# Design review: a minibinder against a CENP-V/GFA domain-containing protein

The starting design is an 84-residue minibinder that lays two helices against its target, a CENP-V/GFA domain-containing protein from Protostomia (possibly a single domain of it). All structures and binding effects here, however plausible, are computed rather than measured.

Target sequence: MTSEENSNKTEGEEQTPVKLVEITGGCHCGAVRYKAKTIEDVVLCDCNCSICAKKRLNGFVVRKEDFILLQGADNITIYTFNTGQAKHMFCKTCGVQSFYIPRSDPEGYSIMINCVDPGTVKSATKEAFDGRNWEQAVLTKHF

Starting design: GLPVGYQVQRLERYVKTLYRMLAEYQAKLADAERRGASEAERERYRSMLRRIRRNIRKMRRHLARKRREYARELARMGIHHHHQ

A model of the two together, with the target as the first chain:
Amino acid sequence: MTSEENSNKTEGEEQTPVKLVEITGGCHCGAVRYKAKTIEDVVLCDCNCSICAKKRLNGFVVRKEDFILLQGADNITIYTFNTGQAKHMFCKTCGVQSFYIPRSDPEGYSIMINCVDPGTVKSATKEAFDGRNWEQAVLTKHF
Amino acid sequence: GLPVGYQVQRLERYVKTLYRMLAEYQAKLADAERRGASEAERERYRSMLRRIRRNIRKMRRHLARKRREYARELARMGIHHHHQ
């Protein structure tokens, strides 16, 4: 007996290859809260540009579909500068920035490691990025 | 190191960034030509465009290799991938 069942299963069938964990985090006062999915051992972008230096920003990128803002959408100030490509978002009440939309990945969110609730991320390794010279840094980035 | 699937995601984001940069510099060159800008300014944009295009080619090849590596990893774990 031959089976006509072929490998014509639906395209885009979900794969389960990368173990993702759920993280939560937010600002200091609690007005802004989110959840996201990421790997347990994150790689932080350690950018030296002026705003990252002033804010002490170290973050890792998650995809838009792996990020959910739980509350505080109307309690967020958005700051842009220069080309306006990066969108820096922070709490109107306490001023803390817990995530932003980076210039290099506008369809994702950079998650600020210091604002992630403890107990889920196992390690965080810094990867330097010369954001003062953004175009050159992008063109010389190693993978 | 990073899981291969995550490496693929990182490379996909980087390639998109390169295409965005390409479009930006194509617009800069077109604007410079409309303005009659100096040959030095126009050549700076052309030089940047050449660098971006080389990077796109290099990274698209790298991405293709990582996608094949990922597909092999999925196959070893018994997860069927119907598209290649």

Helix 1 runs from target I39 and V61, past the loop around target S104, to the target helix bearing W134, V138 and L139. Along the way, binder R10, R13, K16 and E24 form salt bridges with target E127, D105, E107 and R103, respectively. Helix 2 adds contacts with target E135, Q136, L139, F143 and P17. Each step modifies the parent, meaning the best design so far.

## 1. Y6→R and K16→I

Y6→R with K16→I sends predicted binding sharply downward. In the parent, helix 1 residue Y6 rests on target I39 and hydrogen-bonds to the backbone of target V61, while K16 pairs with target E107.

The variant cannot be placed reliably on the target, so its contacts are unknown. Putting a charge beside a hydrophobic patch and removing a salt bridge could both contribute. The parent stays.

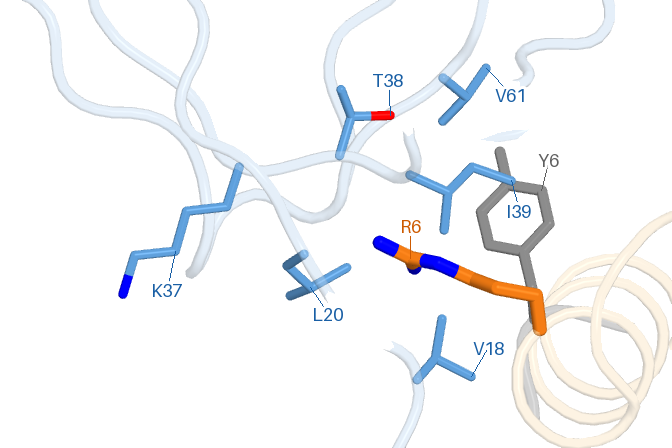
Binder Y6→R near target V18, I39 and V61, with the old side chain gray, the new one orange and target residues blue. The close-ups each come from a single predicted structure, whose polar contacts are dashed; the text follows the consensus of the predictions, so the two can differ.

## 2. Y25→F and N55→R

Relative to the parent, Y25→F with N55→R is predicted to favor complex formation. On helix 2, R55 keeps the asparagine's packing and backbone hydrogen bond with target L139 and adds a bond to the backbone of target K141. On helix 1, F25 lies against target E135 as the tyrosine does.

Arginine's reach and multiple donors suit exposed backbone carbonyls, which may explain the gain, though neither replacement is tested alone. Both carry forward.

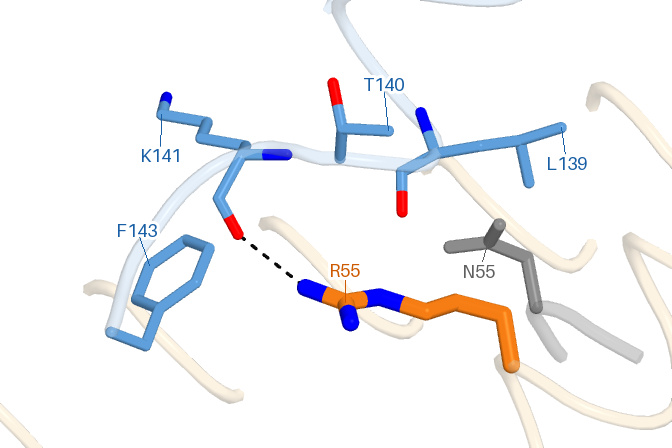
Binder N55→R beside target L139, T140, K141 and F143.

## 3. V8→I and Y14→F

With V8→I and Y14→F, both in helix 1, the binder is expected to hold the target less firmly. F14 still sits among target V138, K141 and F143, but lacks the hydroxyl that bonds to the V138 backbone.

Binder position 8 goes from grazing target Q15 to resting on target T16, and binder M48 and R55 gain contacts with target L139 and T140, respectively. The lost hydrogen bond plausibly outweighs this extra packing. Neither replacement is kept.

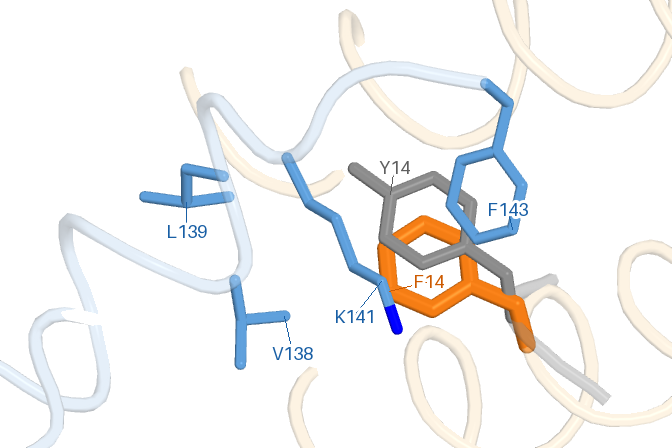
Binder Y14→F among target V138, L139, K141 and F143.

## 4. R51→Q and M77→R

R51→Q with M77→R, both in helix 2, probably improves binding, as modelled. Q51 preserves the arginine's hydrogen bond to target Q136 and its contact with target L139. R77 just brushes target P17, where the methionine has no lasting contact.

Such similar contacts do not explain the gain. Both replacements enter the parent.

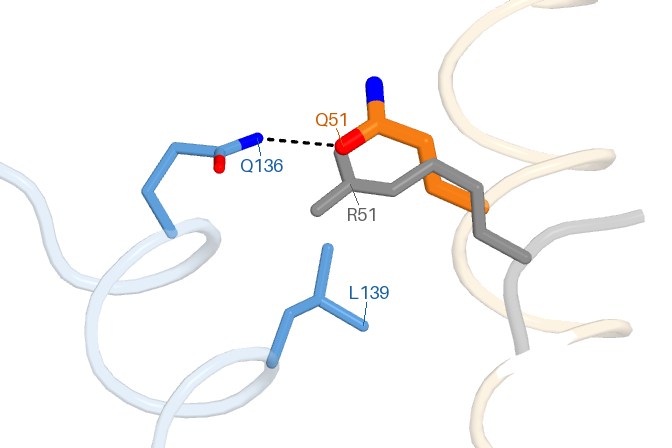
Binder R51→Q beside target Q136 and L139.

## 5. Y6→I, Q51→L and I79→D

For Y6→I, Q51→L and I79→D together, the predicted direction of binding is downward. I6 retains the contacts that Y6 now makes with target V18 and I39. L51 cannot hydrogen-bond to target Q136 and hardly reaches target L139, while D79, late in helix 2, gives up contact with target Q15.

Binder R10 also loses its packing on target F143, and binder I52 on target L139. The cost may be spread over several sites, and the parent stands.

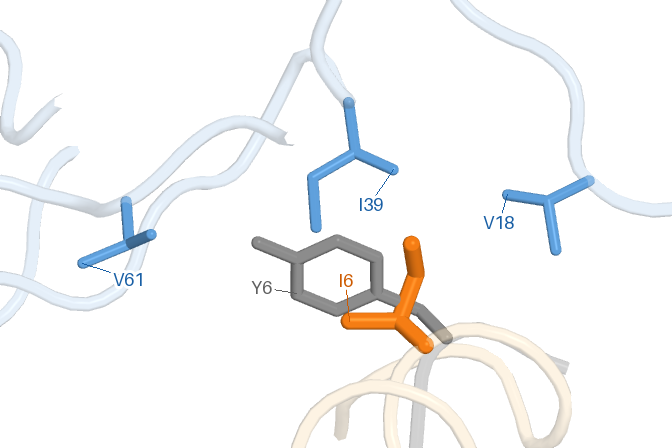
Binder Y6→I near target V18, I39 and V61.

## 6. Q9→W and H62→L

Compared with the parent, Q9→W with H62→L is predicted to disfavor complex formation. Binder position 9, in helix 1, stays marginal, exchanging glancing contacts with target V18 and R63 for one with V61. On helix 2, H62 lies against target F143, whereas L62 only skims it.

A flat ring may suit that phenylalanine better than a branched side chain, although the tryptophan could share the blame. Both are dropped.

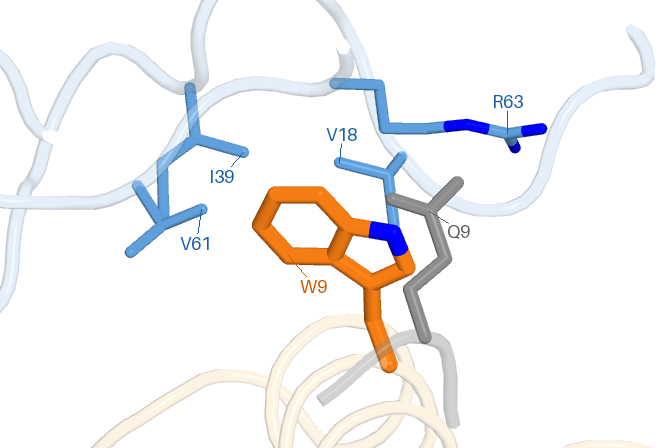
Binder Q9→W near target V18, I39, V61 and R63.

## 7. R20→I and F25→Y

With R20→I and F25→Y, the modelled binder grips the target less firmly. Both helix 1 positions keep their target partners, P106 and E135 respectively, and Y25 adds a hydrogen bond to E135. Binder I52, however, loses contact with target L139.

The new bond may do little to repay the cost of shedding water, and isoleucine may suit the polar target loop less well than arginine. The parent is unchanged.

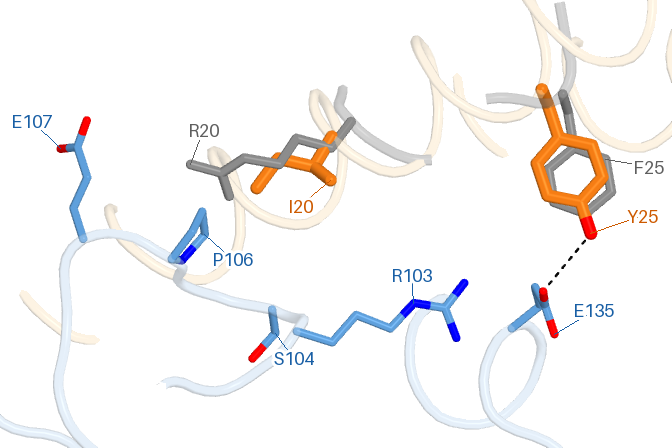
Binder R20→I and F25→Y with target R103, S104, P106, E107 and E135.

## 8. Q9→E, R13→F and Y45→H

Q9→E, R13→F and Y45→H together are predicted to impair binding severely. In helix 1, R13 lies on target V61 and forms a salt bridge with target D105. F13 loses both and leans on target R63 instead.

E9 remains at the fringe of target V18 and R63, and binder position 45, in helix 2, makes no stable contact either way. The lost charge pair is therefore the likeliest cause, though it is not isolated. None is retained.

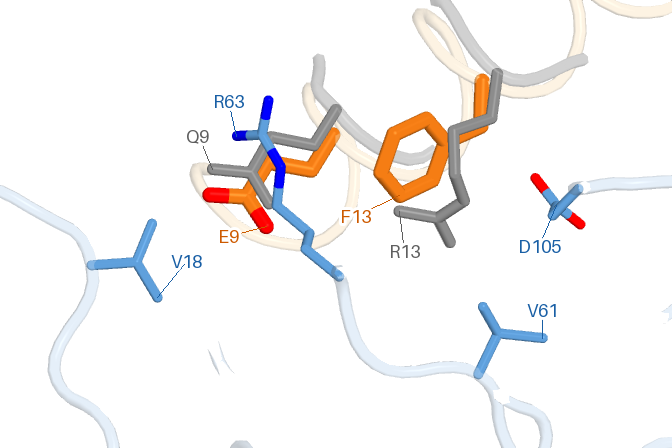
Binder R13→F and Q9→E near target V18, V61, R63 and D105.

## 9. R10→Y, F25→W and Y70→V

R10→Y, F25→W and Y70→V move computed binding downward. Y10 stays on target F143 and replaces a like-charge approach to target K141 with a hydrogen bond, but forfeits the salt bridge to target E127. W25 still meets target E135. On helix 2, V70 touches target P17 without the tyrosine's bond to its backbone.

Binder M59 gains target F143 as binder I52 loses target L139. The sacrificed polar contacts may matter more than the relieved repulsion. The parent stays.

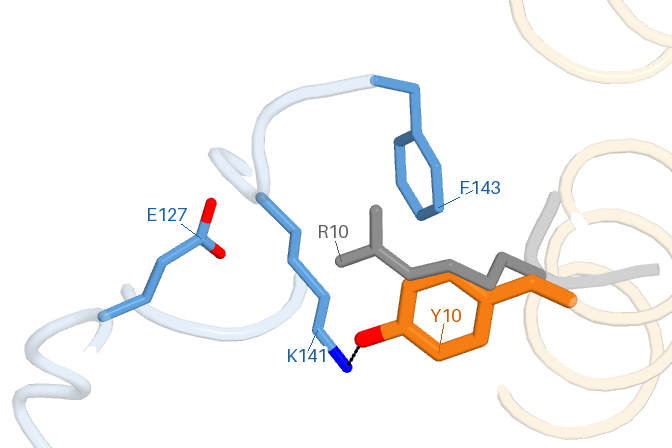
Binder R10→Y beside target E127, K141 and F143.

## 10. T17→L, H62→F and H80→R

Relative to the parent, T17→L, H62→F and H80→R seem to favor complex formation in the prediction. In the middle of helix 1, L17 gives up the threonine's backbone hydrogen bond to target S104, but still touches that residue and now reaches target W134 and V138. F62 keeps a ring against target F143. Near the end of helix 2, R80 loses the histidine's faint contact with target Q15.

Burying more hydrophobic surface is a reasonable explanation, although the credit belongs to the set. All three carry forward.

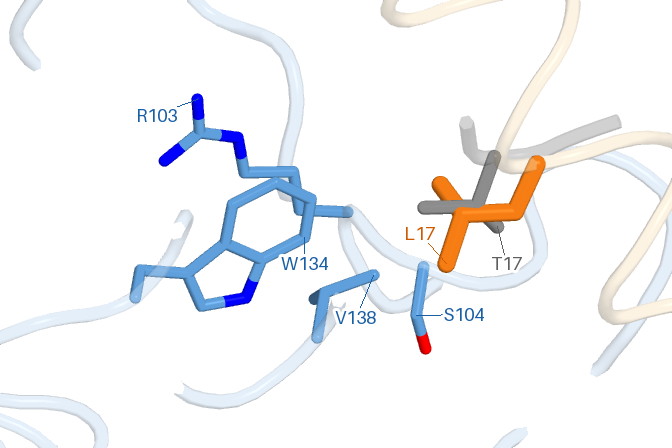
Binder T17→L among target R103, S104, W134 and V138.

## 11. Y6→V and R13→N

With Y6→V and R13→N, the binder is predicted to hold the target less firmly. V6 still contacts target V18 and I39, but the short, neutral N13 scarcely reaches target D105 and cannot form a salt bridge. Binder R10 also comes off target F143.

As in step 8, the result suggests that D105 wants a positive partner, though the smaller side chain at binder position 6 may contribute. Neither is kept.

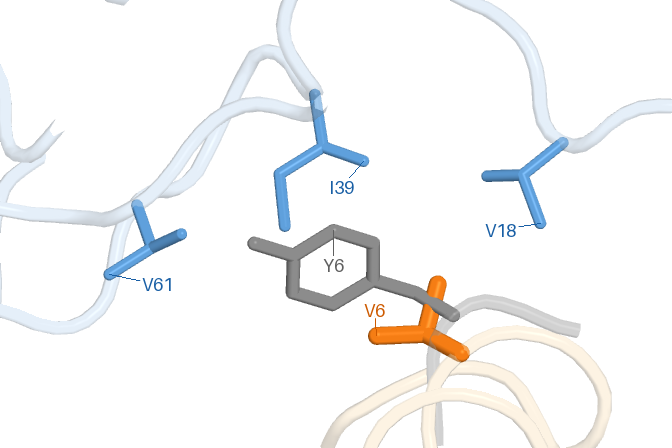
Binder Y6→V near target V18, I39 and V61.

## 12. Q9→W and R55→K

Q9→W with R55→K probably impairs binding, as computed. W9 goes beyond the glutamine's light contacts to lie across target V61, V62 and R63, and binder P3 gains target V18. K55 keeps the arginine's packing on target L139 and its bonds to the backbone of target L139 and K141.

The contacts do not account for the decline, and the parent stands.

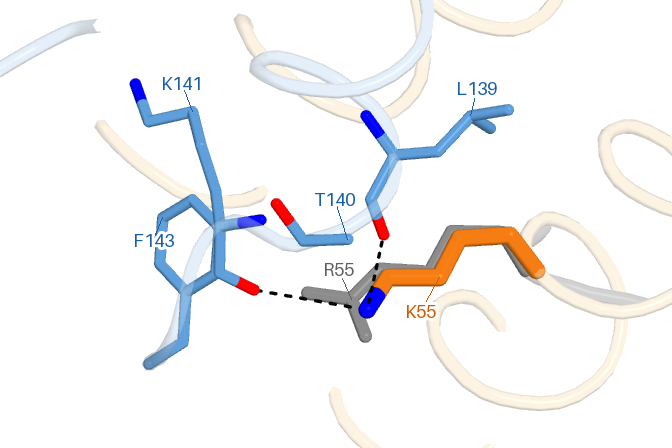
Binder R55→K beside target L139, T140, K141 and F143.

## 13. P3→F and L74→A

For P3→F with L74→A, predicted binding heads downward. In the binder's opening loop, position 3 trades a faint contact with target I39 for an equally faint one with target V18. On helix 2, A74 loses the leucine's contact with target T16.

The ring apparently adds too little to offset the shorter side chain, and losing proline may also loosen the loop. Both are discarded.

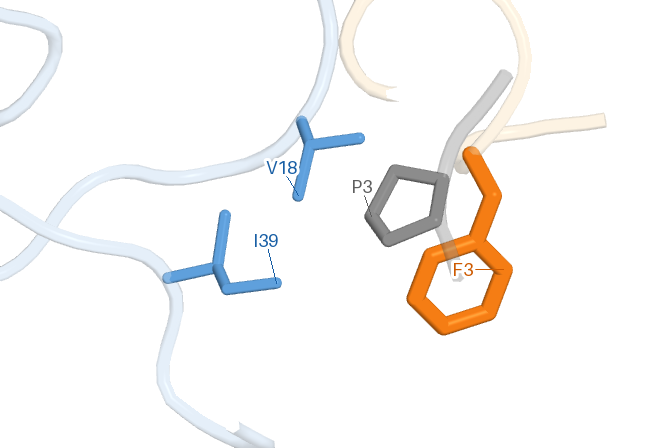
Binder P3→F near target V18 and I39.

## 14. G5→A and R20→V

Against the parent, G5→A with R20→V is predicted to disfavor complex formation strongly. R20 in this parent hydrogen-bonds to the backbone of target S104 and rests on target P106, while V20 makes no lasting contact. Early in helix 1, A5 brushes target P17 as well as the V18 that glycine grazes.

Valine is short, has no side-chain donor and is less suited to a helix, so position 20 is the more likely source of the loss. The parent is unchanged.

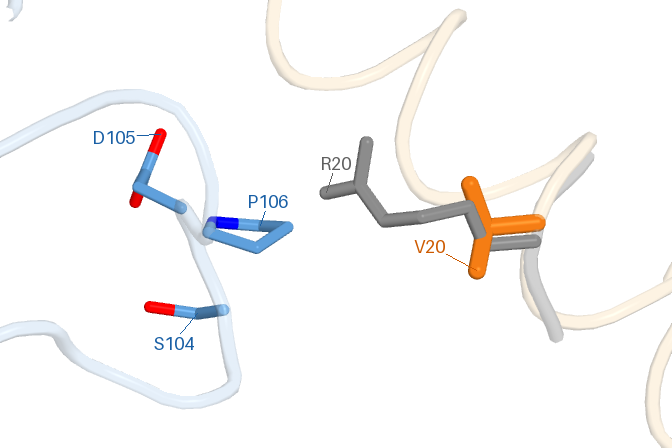
Binder R20→V beside target S104, D105 and P106.

## 15. L2→I and M59→L

With L2→I and M59→L, the expected hold on the target is weaker. In the opening loop, I2 keeps target V43 and adds target I39. Binder Y6 gains target L20, and binder R10 no longer sits close to the like charge of target K141.

On helix 2, however, L59 loses the methionine's contact with target F143. Covering that ring may be worth more than those gains. Neither replacement is kept.

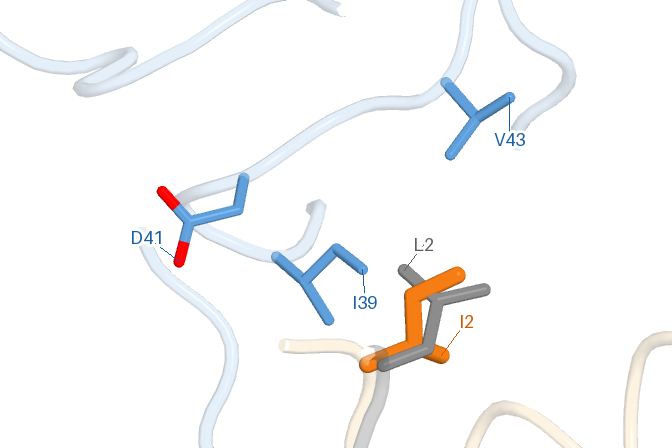
Binder L2→I near target I39, D41 and V43.

## 16. P3→L and Y14→F

P3→L with Y14→F is predicted to impair binding greatly. L3 loses the proline's slight touch on target I39. F14 again keeps its packing on target V138, K141 and F143 but loses the bond to the V138 backbone, and the binder shifts on the target.

Together with step 3, this suggests that the hydroxyl helps position helix 1, although Y14→F is never tested alone. The parent stays.

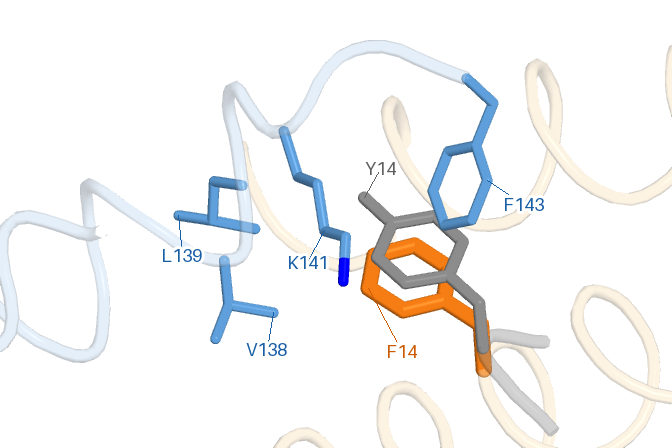
Binder Y14→F with target V138, L139, K141 and F143.

## The resulting design and what the target wants

The best design comes from step 10 and is predicted to bind far better than the start. It carries T17→L, Y25→F, R51→Q, N55→R, H62→F, M77→R and H80→R.

Final sequence: GLPVGYQVQRLERYVKLLYRMLAEFQAKLADAERRGASEAERERYRSMLRQIRRRIRKMRRFLARKRREYARELARRGIRHHHQ

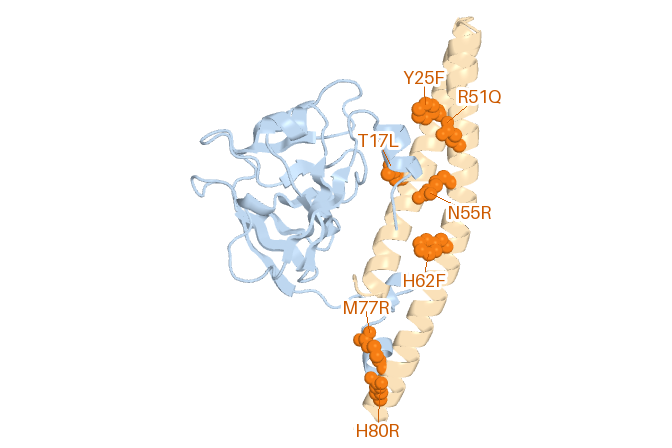
The whole final complex, with the target pale blue, the binder pale orange and side chains that differ from the start as orange spheres.

The predictions favor hydrophobic cover over target W134, V138 and L139, supplied by binder L17, M21 and I52, and around target F143, supplied by binder L11, M59 and F62. Binder F25 and M48 flank this core at target E135. Farther out, binder L2, Y6 and L74 cover target V43, V18, I39 and T16.

They also favor long donors that reach the target backbone: binder Y14 to V138, R20 to S104, R55 to L139 and K141, and Y70 to T16 and P17. Binder R10, R13 and E24 supply charges complementary to target E127, D105 and R103, while neutral Q51 suffices at target Q136.

Because replacements always come in groups, the cautions are inferences. The predictions argue against removing the hydroxyl at binder position 14, replacing arginine at 10, 13 or 20 with neutral side chains, and placing tryptophan at 9 or leucine at 59 or 62. Extra contact at the edge does not appear to repay the loss of these central interactions.